User: A phenylalanine on one helix is the most distinctive residue of this site, on an HTH cro/C1-type domain-containing protein from Bacillaceae. The binder is an antibody Fv.

Target: MVDNKLKELRLRRGISISELARRSGLNRVTISNIENKRVIPTLESAFAISRELETQIEVIFFEIGVNHDLLNGKVVTNQ

Starting design: VH: EVQLQQSGTVLARPGASVKMSCEASGYTLTNHFIHWVKQRPGQGLEWIGAILPGFGYISYIQKFKGKAKLTAVTSTTSVYMELSSLTNEDSAVYYCTLQSGPPEFTYWGQGTLVTVSA VL: EIVLTQSPVTLSVTPGDSVSLSCRASRDVEEYVHWFQQTSHESPRLLIKYANKLMSGIPSRFSGSGSGTDFTLSINSVETEDFGMYFCQQGYFSTVTFGGGTKLEIK

A model of the two together, with the target as the first chain:
């Protein structure tokens, strides 16, 4: 299961959902669904968000219950 | 245990290009970032960029845009870096490293030495 | 733009001494700092990940601490095999940054 701290990081940067949507090229509903954990982002969406937040993609989006100490640093996204 | 094998030492002239490789032994790189790092003799480590082979996603630090080109083959066990318009400043060891967790570099290749001289 | 500043640049010690190496980030990187050891002519070796998590196979005389902007690598009772370069690296921002390094050398 992929979790995220998108809402926390977005708010820390002072960016509204609407503004992140404009900057990333995603619609507001998509960003709302991602940050409220209703959907797992596509890889394209995850990278767009990572770029606009200037934050490493795996800091924002991570797999629950996977120990990255065991070489499980796969990028996990919705196909 | 992942092992990364890099291509051998390169001697090049100014203005030439070089393409070097990084191959994972028995491991598929499709969903893993491979990063490239430059180290000039007696100097620190300088990040160049990263590639996510199966998805064609590539990023570079600004300094290396136009200087470095990252590619991967369809089989996804190897990634490549090409350096163009070589100068003496490009003489360095170039490492590839596999991102094994967010964002850590556990596995490193042995490095490719590039020497640029007239 | 994120800068990691390591100090001291060079640290000369006798085996058996205990030392601390500093890494300061110009921006908050939370716990996403890693420490590497590099001996001559070899690839960097990851010692500590996420500020304080010791990698498997690394001697317990190595430890790390810090979060945010100030990070420390400590070596309790330096051994002859420990001499070499030490680098910190941040993995929080979308660009990766390394510190300039601290050379640990025999006095």
């Amino acid at each position: 299961m992929v979790d995220n701290k998108l809402k926390e990081l977005r708010l820390r940067r002072g960016i509204s959902i609407s503004e992140l949507a404009r900057r990333s090229g995603l619609n507001r509903v998509t960003i709302s669904n991602i940050e409220n954990k209703r959907v797992i982002p596509t890889l394209e969406s995850a990278f767009a968000i990572s770029r606009e937040l200037e934050t490493q993609i795996e800091v924002i989006f991570f797999e629950i219950g996977v120990n990255h100490d065991l070489l499980n640093g796969k990028v996990v996204t919705n196909q | 245990e992942v092992q990364l094998q890099q291509s051998g030492t390169v001697l090049a002239r100014p203005g030439a290009s070089v393409k070097m490789s990084c191959e994972a032994s028995g491991y598929t790189l499709t969903n893993h970032f491979i990063h490239w790092v430059k180290q000039r003799p007696g100097q620190g480590l300088e990040w160049i960029g990263a590639i996510l082979p199966g998805f064609g996603y590539i990023s570079y630090i600004q300094k290396f845009k136009g200087k470095a080109k990252l590619t991967a083959v369809t089989s996804t066990t190897s990634v490549y870096m090409e350096l163009s318009s070589l100068t003496n400043e490009d003489s360095a060891v170039y490492y590839c490293t596999l991102q094994s967790g967010p964002p850590e570099f556990t596995y490193w290749g042995q490095g490719t030495l590039v020497t640029v001289s007239a | 733009e994120i800068v990691l500043t390591q100090s001291p640049v060079t640290l000369s010690v006798t085996p058996g001494d205990s030392v601390s190496l500093s890494c300061r980030a110009s921006r908050d990187v939370e716990e996403y700092v890693h420490w590497f050891q590099q001996t001559s002519h070899e690839s960097p070796r990851l010692l500590i990940k996420y500020a304080n998590k010791l990698m498997s196979g690394i001697p317990s005389r190595f430890s790390g601490s810090g979060s945010g902007t100030d990070f420390t690598l400590s070596i309790n009772s330096v051994e002859t095999e420990d001499f070499g370069m030490y680098f910190c690296q941040q993995g929080y921002f979308s660009t990766v940054t390394f510190g300039g390094g601290t050379k640990l050398e025999i006095k």

How do the two meet?

Model: The structures are models, and every effect on binding is predicted from them, not measured. H: and L: mark the binder's heavy and light chains, each numbered sequentially, and unprefixed residues are the target's. That phenylalanine, F47, lies against H:F33, H:L52 and H:Y57. The light chain meets K5, R12, V59 and the loop from E54 to Q56.

User: Is H:F33L/L:Y32W an improvement or a regression for binding?

Model: A predicted regression. In CDR-H1, leucine loses the phenylalanine's contacts with F47 and V75. In CDR-L1, tryptophan keeps the tyrosine's contact with V59 and adds H68. Either change could be responsible, and neither is kept.

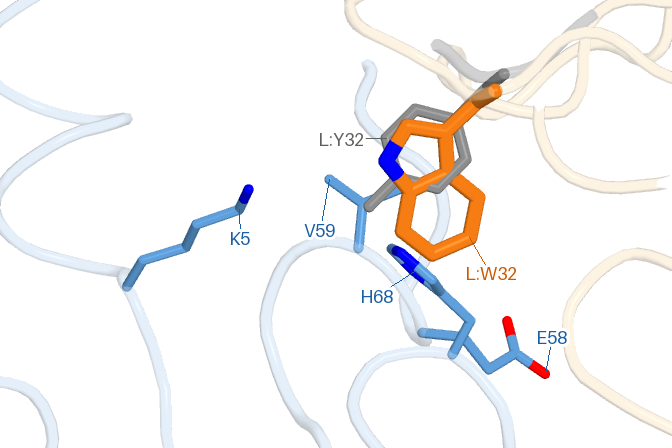
L:Y32W near K5, E58, V59 and H68, with the old side chain gray, the new one orange and target residues blue. These views use one predicted model apiece and draw its polar contacts as dashes; the description keeps to bonds found in a majority of the models.

User: Would you call H:P103L beneficial, detrimental or neutral?

Model: Detrimental, by prediction, so proline stays. Both residues rest against Q56, leaving the contacts uninformative. Proline's ring may help hold CDR-H3 in shape.

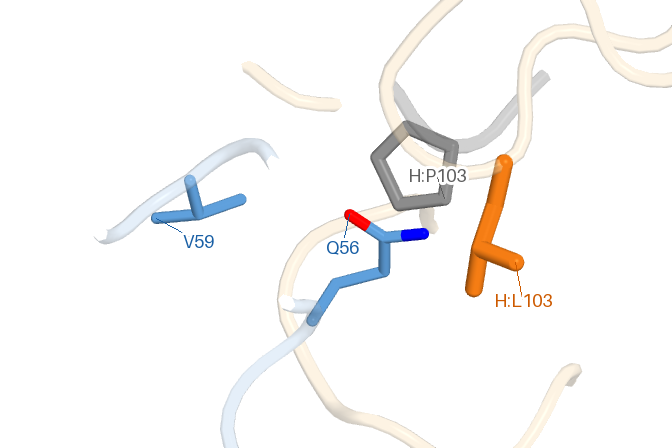
H:P103L with Q56 and V59.

User: Is H:L52N a gain, a loss or neutral?

Model: A computed loss. This CDR-H2 leucine covers F47 and V75, while asparagine holds neither, and H:F33 also slips off V75. H:F55 picks up F47 and CDR-L3 gains hydrogen bonds to Q56, but a small polar group seems ill suited to this greasy patch. Leucine stays.

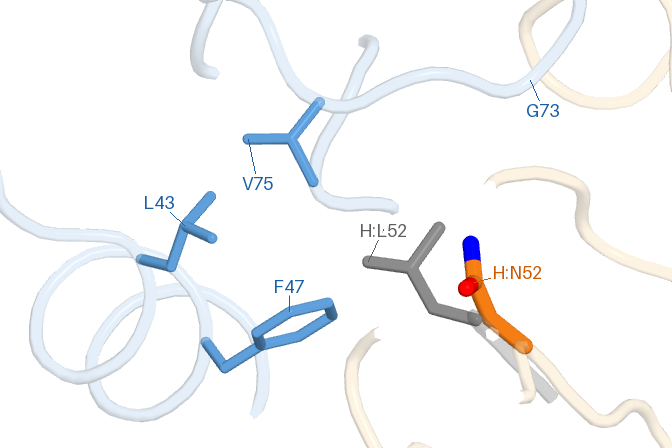
H:L52N with L43, F47, G73 and V75.

User: How does L:Y92F alter recognition of the target?

Model: Predicted recognition improves, making this the best design so far. Removing the hydroxyl from this CDR-L3 ring sacrifices a hydrogen bond to R12. The ring now contacts L9 and T55 as well as V59, and the backbone bond to Q56 survives. A wholly nonpolar ring probably settles better among those side chains.

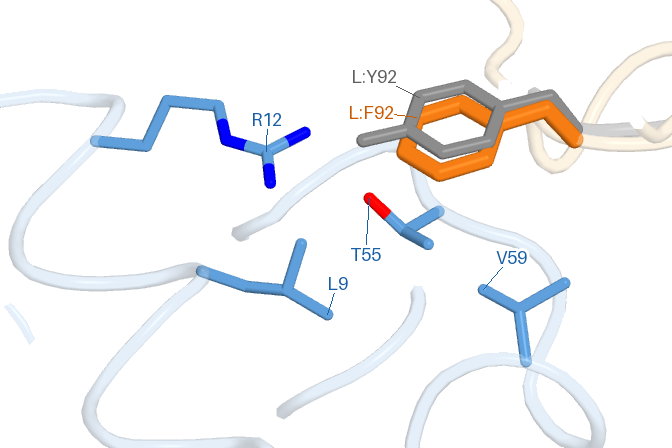
L:Y92F with L9, R12, T55 and V59.

User: If L:S94G goes in, what happens to binding?

Model: It is expected to fall sharply, so serine stays. Glycine keeps the backbone bond to E54 and adds one to Q56, but the packing against E54 goes, as does the salt bridge from L:R27 to E54. Losing the side chain may both uncover the target loop and loosen CDR-L3.

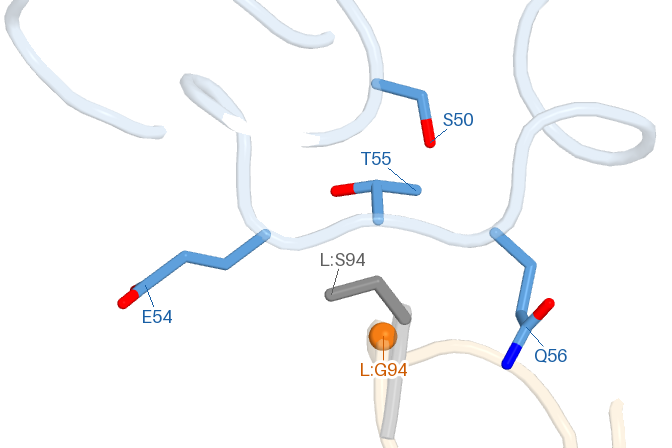
L:S94G with S50, E54, T55 and Q56.

User: Suppose someone swaps in L:R27S. Is that an upgrade?

Model: No, the prediction is more of a wash, and arginine remains. From CDR-L1 it pairs with E54 but also sits near the positive R13, whereas serine engages neither. Attraction and repulsion may roughly cancel.

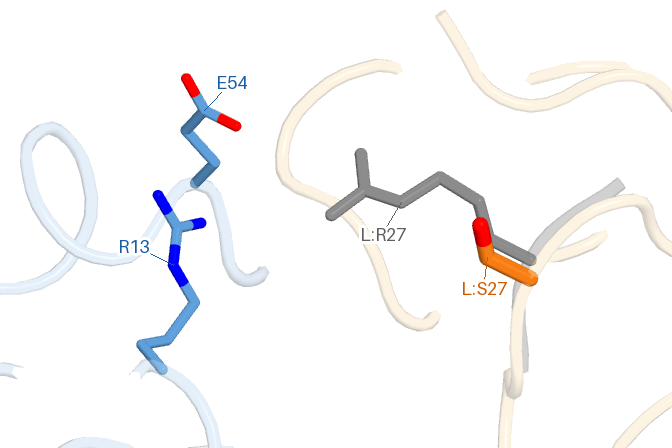
L:R27S with R13 and E54.

User: Does H:S100Y improve on the best design so far, or regress?

Model: Neither; it is modelled on par and is not adopted. This CDR-H3 position trades a backbone hydrogen bond with G73 for packing against N72, while H:P102 gains V59. The exchange appears about even.

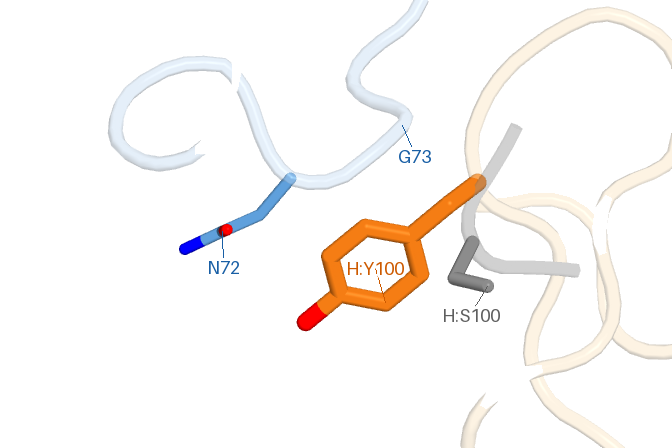
H:S100Y with N72 and G73.

User: Which label fits H:F33L alone: beneficial, detrimental or neutral?

Model: Neutral, as computed, and phenylalanine stays. The ring now touches F47, I57 and V75, and leucine retains only V75, so the ring looks dispensable here. That casts suspicion on L:Y32W in the earlier pair, though the background has since changed.

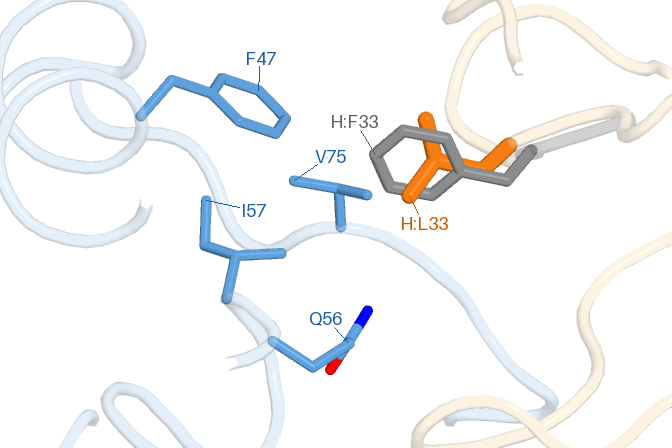
H:F33L with F47, Q56, I57 and V75.

User: Gain, loss or neutral for L:G91Q?

Model: A predicted loss, so glycine stays. Either residue only grazes Q56 and V59 from CDR-L3. Elsewhere, H:Q99 loses its hydrogen bond to E58, H:P103 leaves Q56, and L:R27 parts from E54. The added side chain may crowd the binder's own loops.

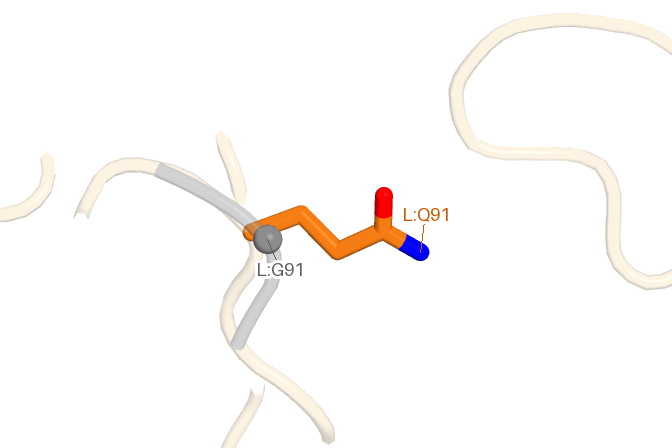
L:G91Q, with no target residue close enough to draw.

User: What does H:L52F/L:S94T do to recognition?

Model: It improves in the model, and this candidate becomes the best design so far. H:F52 covers F47 and V75 as leucine does, with a broader, aromatic face. L:T94, a methyl larger than serine, keeps the backbone bond and packing with E54, adds contact with T55, and forms a backbone hydrogen bond to Q56. The L:R27 salt bridge is lost. Both changes could tighten the fit, and the credit cannot be divided.

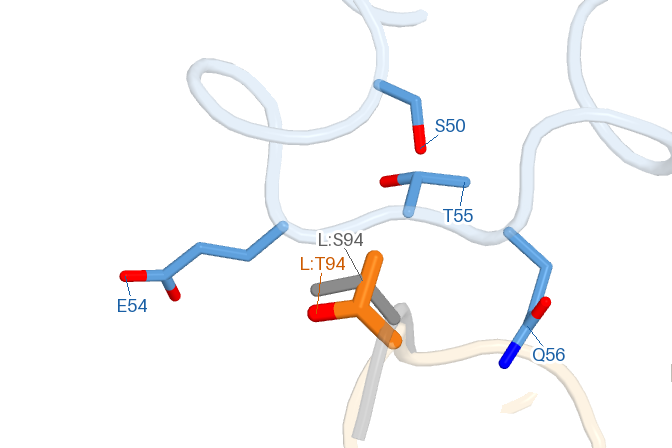
L:S94T with S50, E54, T55 and Q56.

User: What happens to binding with L:S56R?

Model: Predicted binding stays put, and so does the serine. Neither residue makes lasting contact from this CDR-L2 position, so the new charge presumably has no partner.

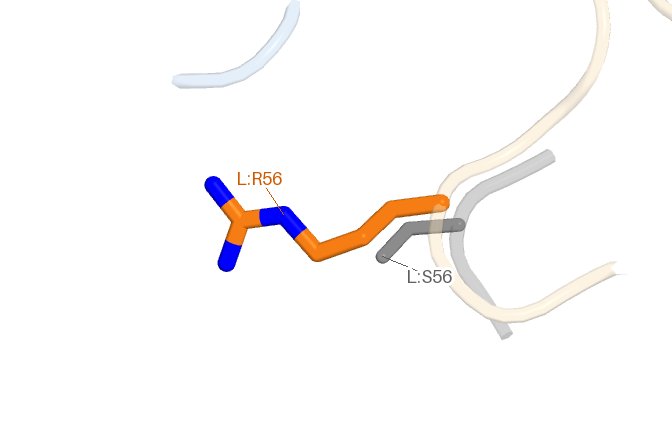
L:S56R, with no target residue near enough to show.

User: Would L:F92S/L:T95L be an upgrade?

Model: No, it is predicted to be a large downgrade and is dropped. L:S92 preserves the backbone bond to Q56 but gives up L9, T55 and V59. Also in CDR-L3, neither L:T95 nor L:L95 holds the target. L:F93 gains contact with R13, and H:E104 approaches the similarly negative D69. The missing ring is the likeliest cause, though it is not isolated.

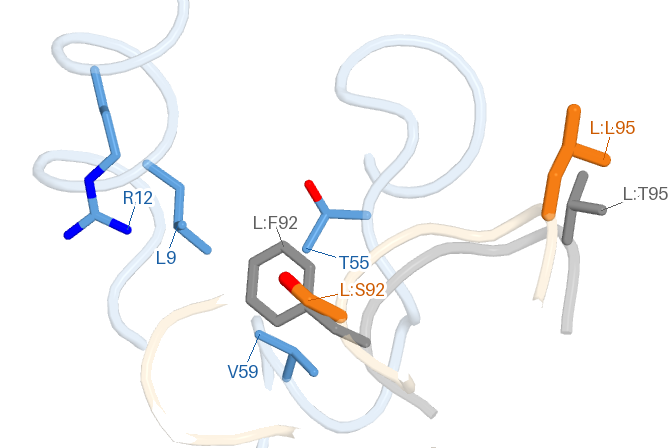
L:F92S and L:T95L with L9, R12, T55 and V59.

User: Is L:E30R/L:F92A an improvement or a regression?

Model: A severe predicted regression, also dropped. The model cannot place this candidate reliably, so its contacts are unknown. In CDR-L1, L:E30 forms salt bridges with K5 and R12, despite lying near E8, and arginine would plausibly repel both partners. Alanine also removes the ring from L9, T55 and V59. Either or both could be to blame.

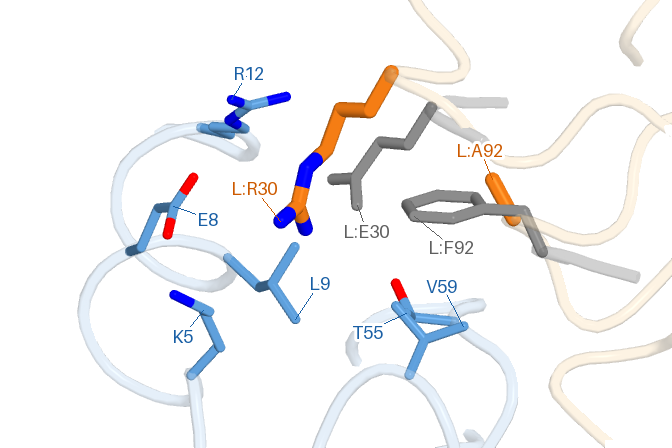
L:F92A and L:E30R with K5, E8, L9, R12, T55 and V59.

User: Is H:Q99L beneficial, detrimental or neutral?

Model: Beneficial, by prediction, giving a new best design so far. Glutamine in CDR-H3 hydrogen bonds to E58, while leucine has no stable contact. The binder shifts on the target: H:P102 leaves E58, H:P103 leaves Q56, and L:T94 loses its bond to Q56. These losses do not explain the gain, which may come from the new seating as a whole.

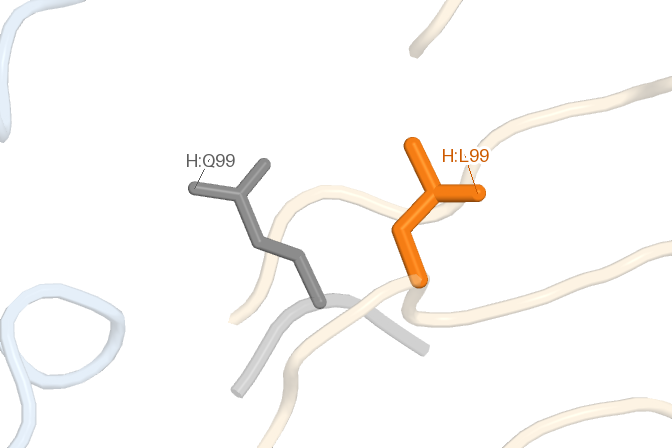
H:Q99L, with the old binder laid onto the new pose and no target residue close enough to draw.

User: And H:F52K: gain, loss or neutral?

Model: A modelled loss, so phenylalanine stays. In the shifted pose the ring touches F47, and lysine reaches both F47 and V75. Its long stem can pack, but its charged tip probably suits this hydrophobic surface poorly, which would fit the result with polar asparagine.

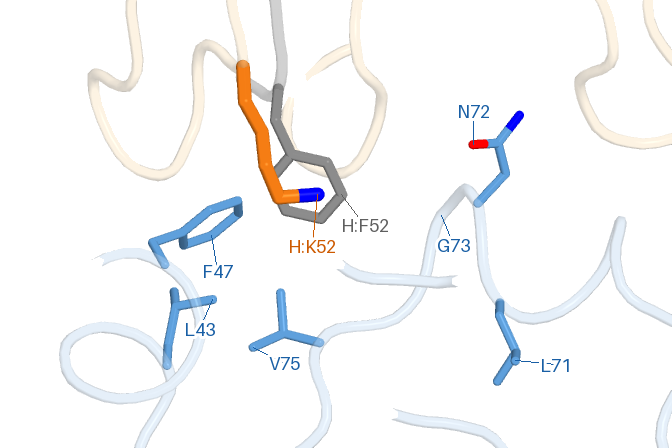
H:F52K with L43, F47, L71, N72, G73 and V75.

User: Which design is best overall?

Model: The one carrying H:L52F/H:Q99L/L:Y92F/L:S94T. It is predicted to bind far better than the start, and its modelled interface is confident.

Final design: VH: EVQLQQSGTVLARPGASVKMSCEASGYTLTNHFIHWVKQRPGQGLEWIGAIFPGFGYISYIQKFKGKAKLTAVTSTTSVYMELSSLTNEDSAVYYCTLLSGPPEFTYWGQGTLVTVSA VL: EIVLTQSPVTLSVTPGDSVSLSCRASRDVEEYVHWFQQTSHESPRLLIKYANKLMSGIPSRFSGSGSGTDFTLSINSVETEDFGMYFCQQGFFTTVTFGGGTKLEIK

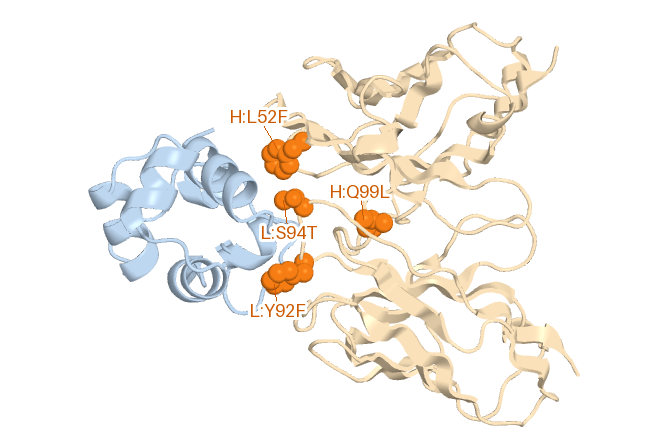
The whole final complex, with the target pale blue, the binder pale orange and side chains that differ from the start as orange spheres.

User: What does this target want from a binder?

Model: The predictions favor nonpolar cover on two patches. One is F47, surrounded by H:F33, H:F52, H:F55 and H:Y57, with H:F55 also reaching L43 and E44. There, position H:52 does best with a hydrophobic side chain, while H:33 appears to tolerate leucine. The other is L9, T55 and V59, where L:92 does better with phenylalanine than with tyrosine.

Beside that patch, the CDR-L3 backbone bonds to E54 and Q56, and the favored design has glycine at L:91 and a compact threonine at L:94. It also retains the acidic L:E30 facing K5 and R12, though that residue is never varied alone. In CDR-H3, the models prefer leucine at H:99 and, in the earlier pose, proline at H:103.

They disfavor asparagine or lysine at H:52, glutamine at L:91, glycine at L:94, and the paired changes that shrink L:92. An individual hydrogen bond need not be preserved, since the side-chain bonds to R12 and E58 both disappear as predicted binding improves.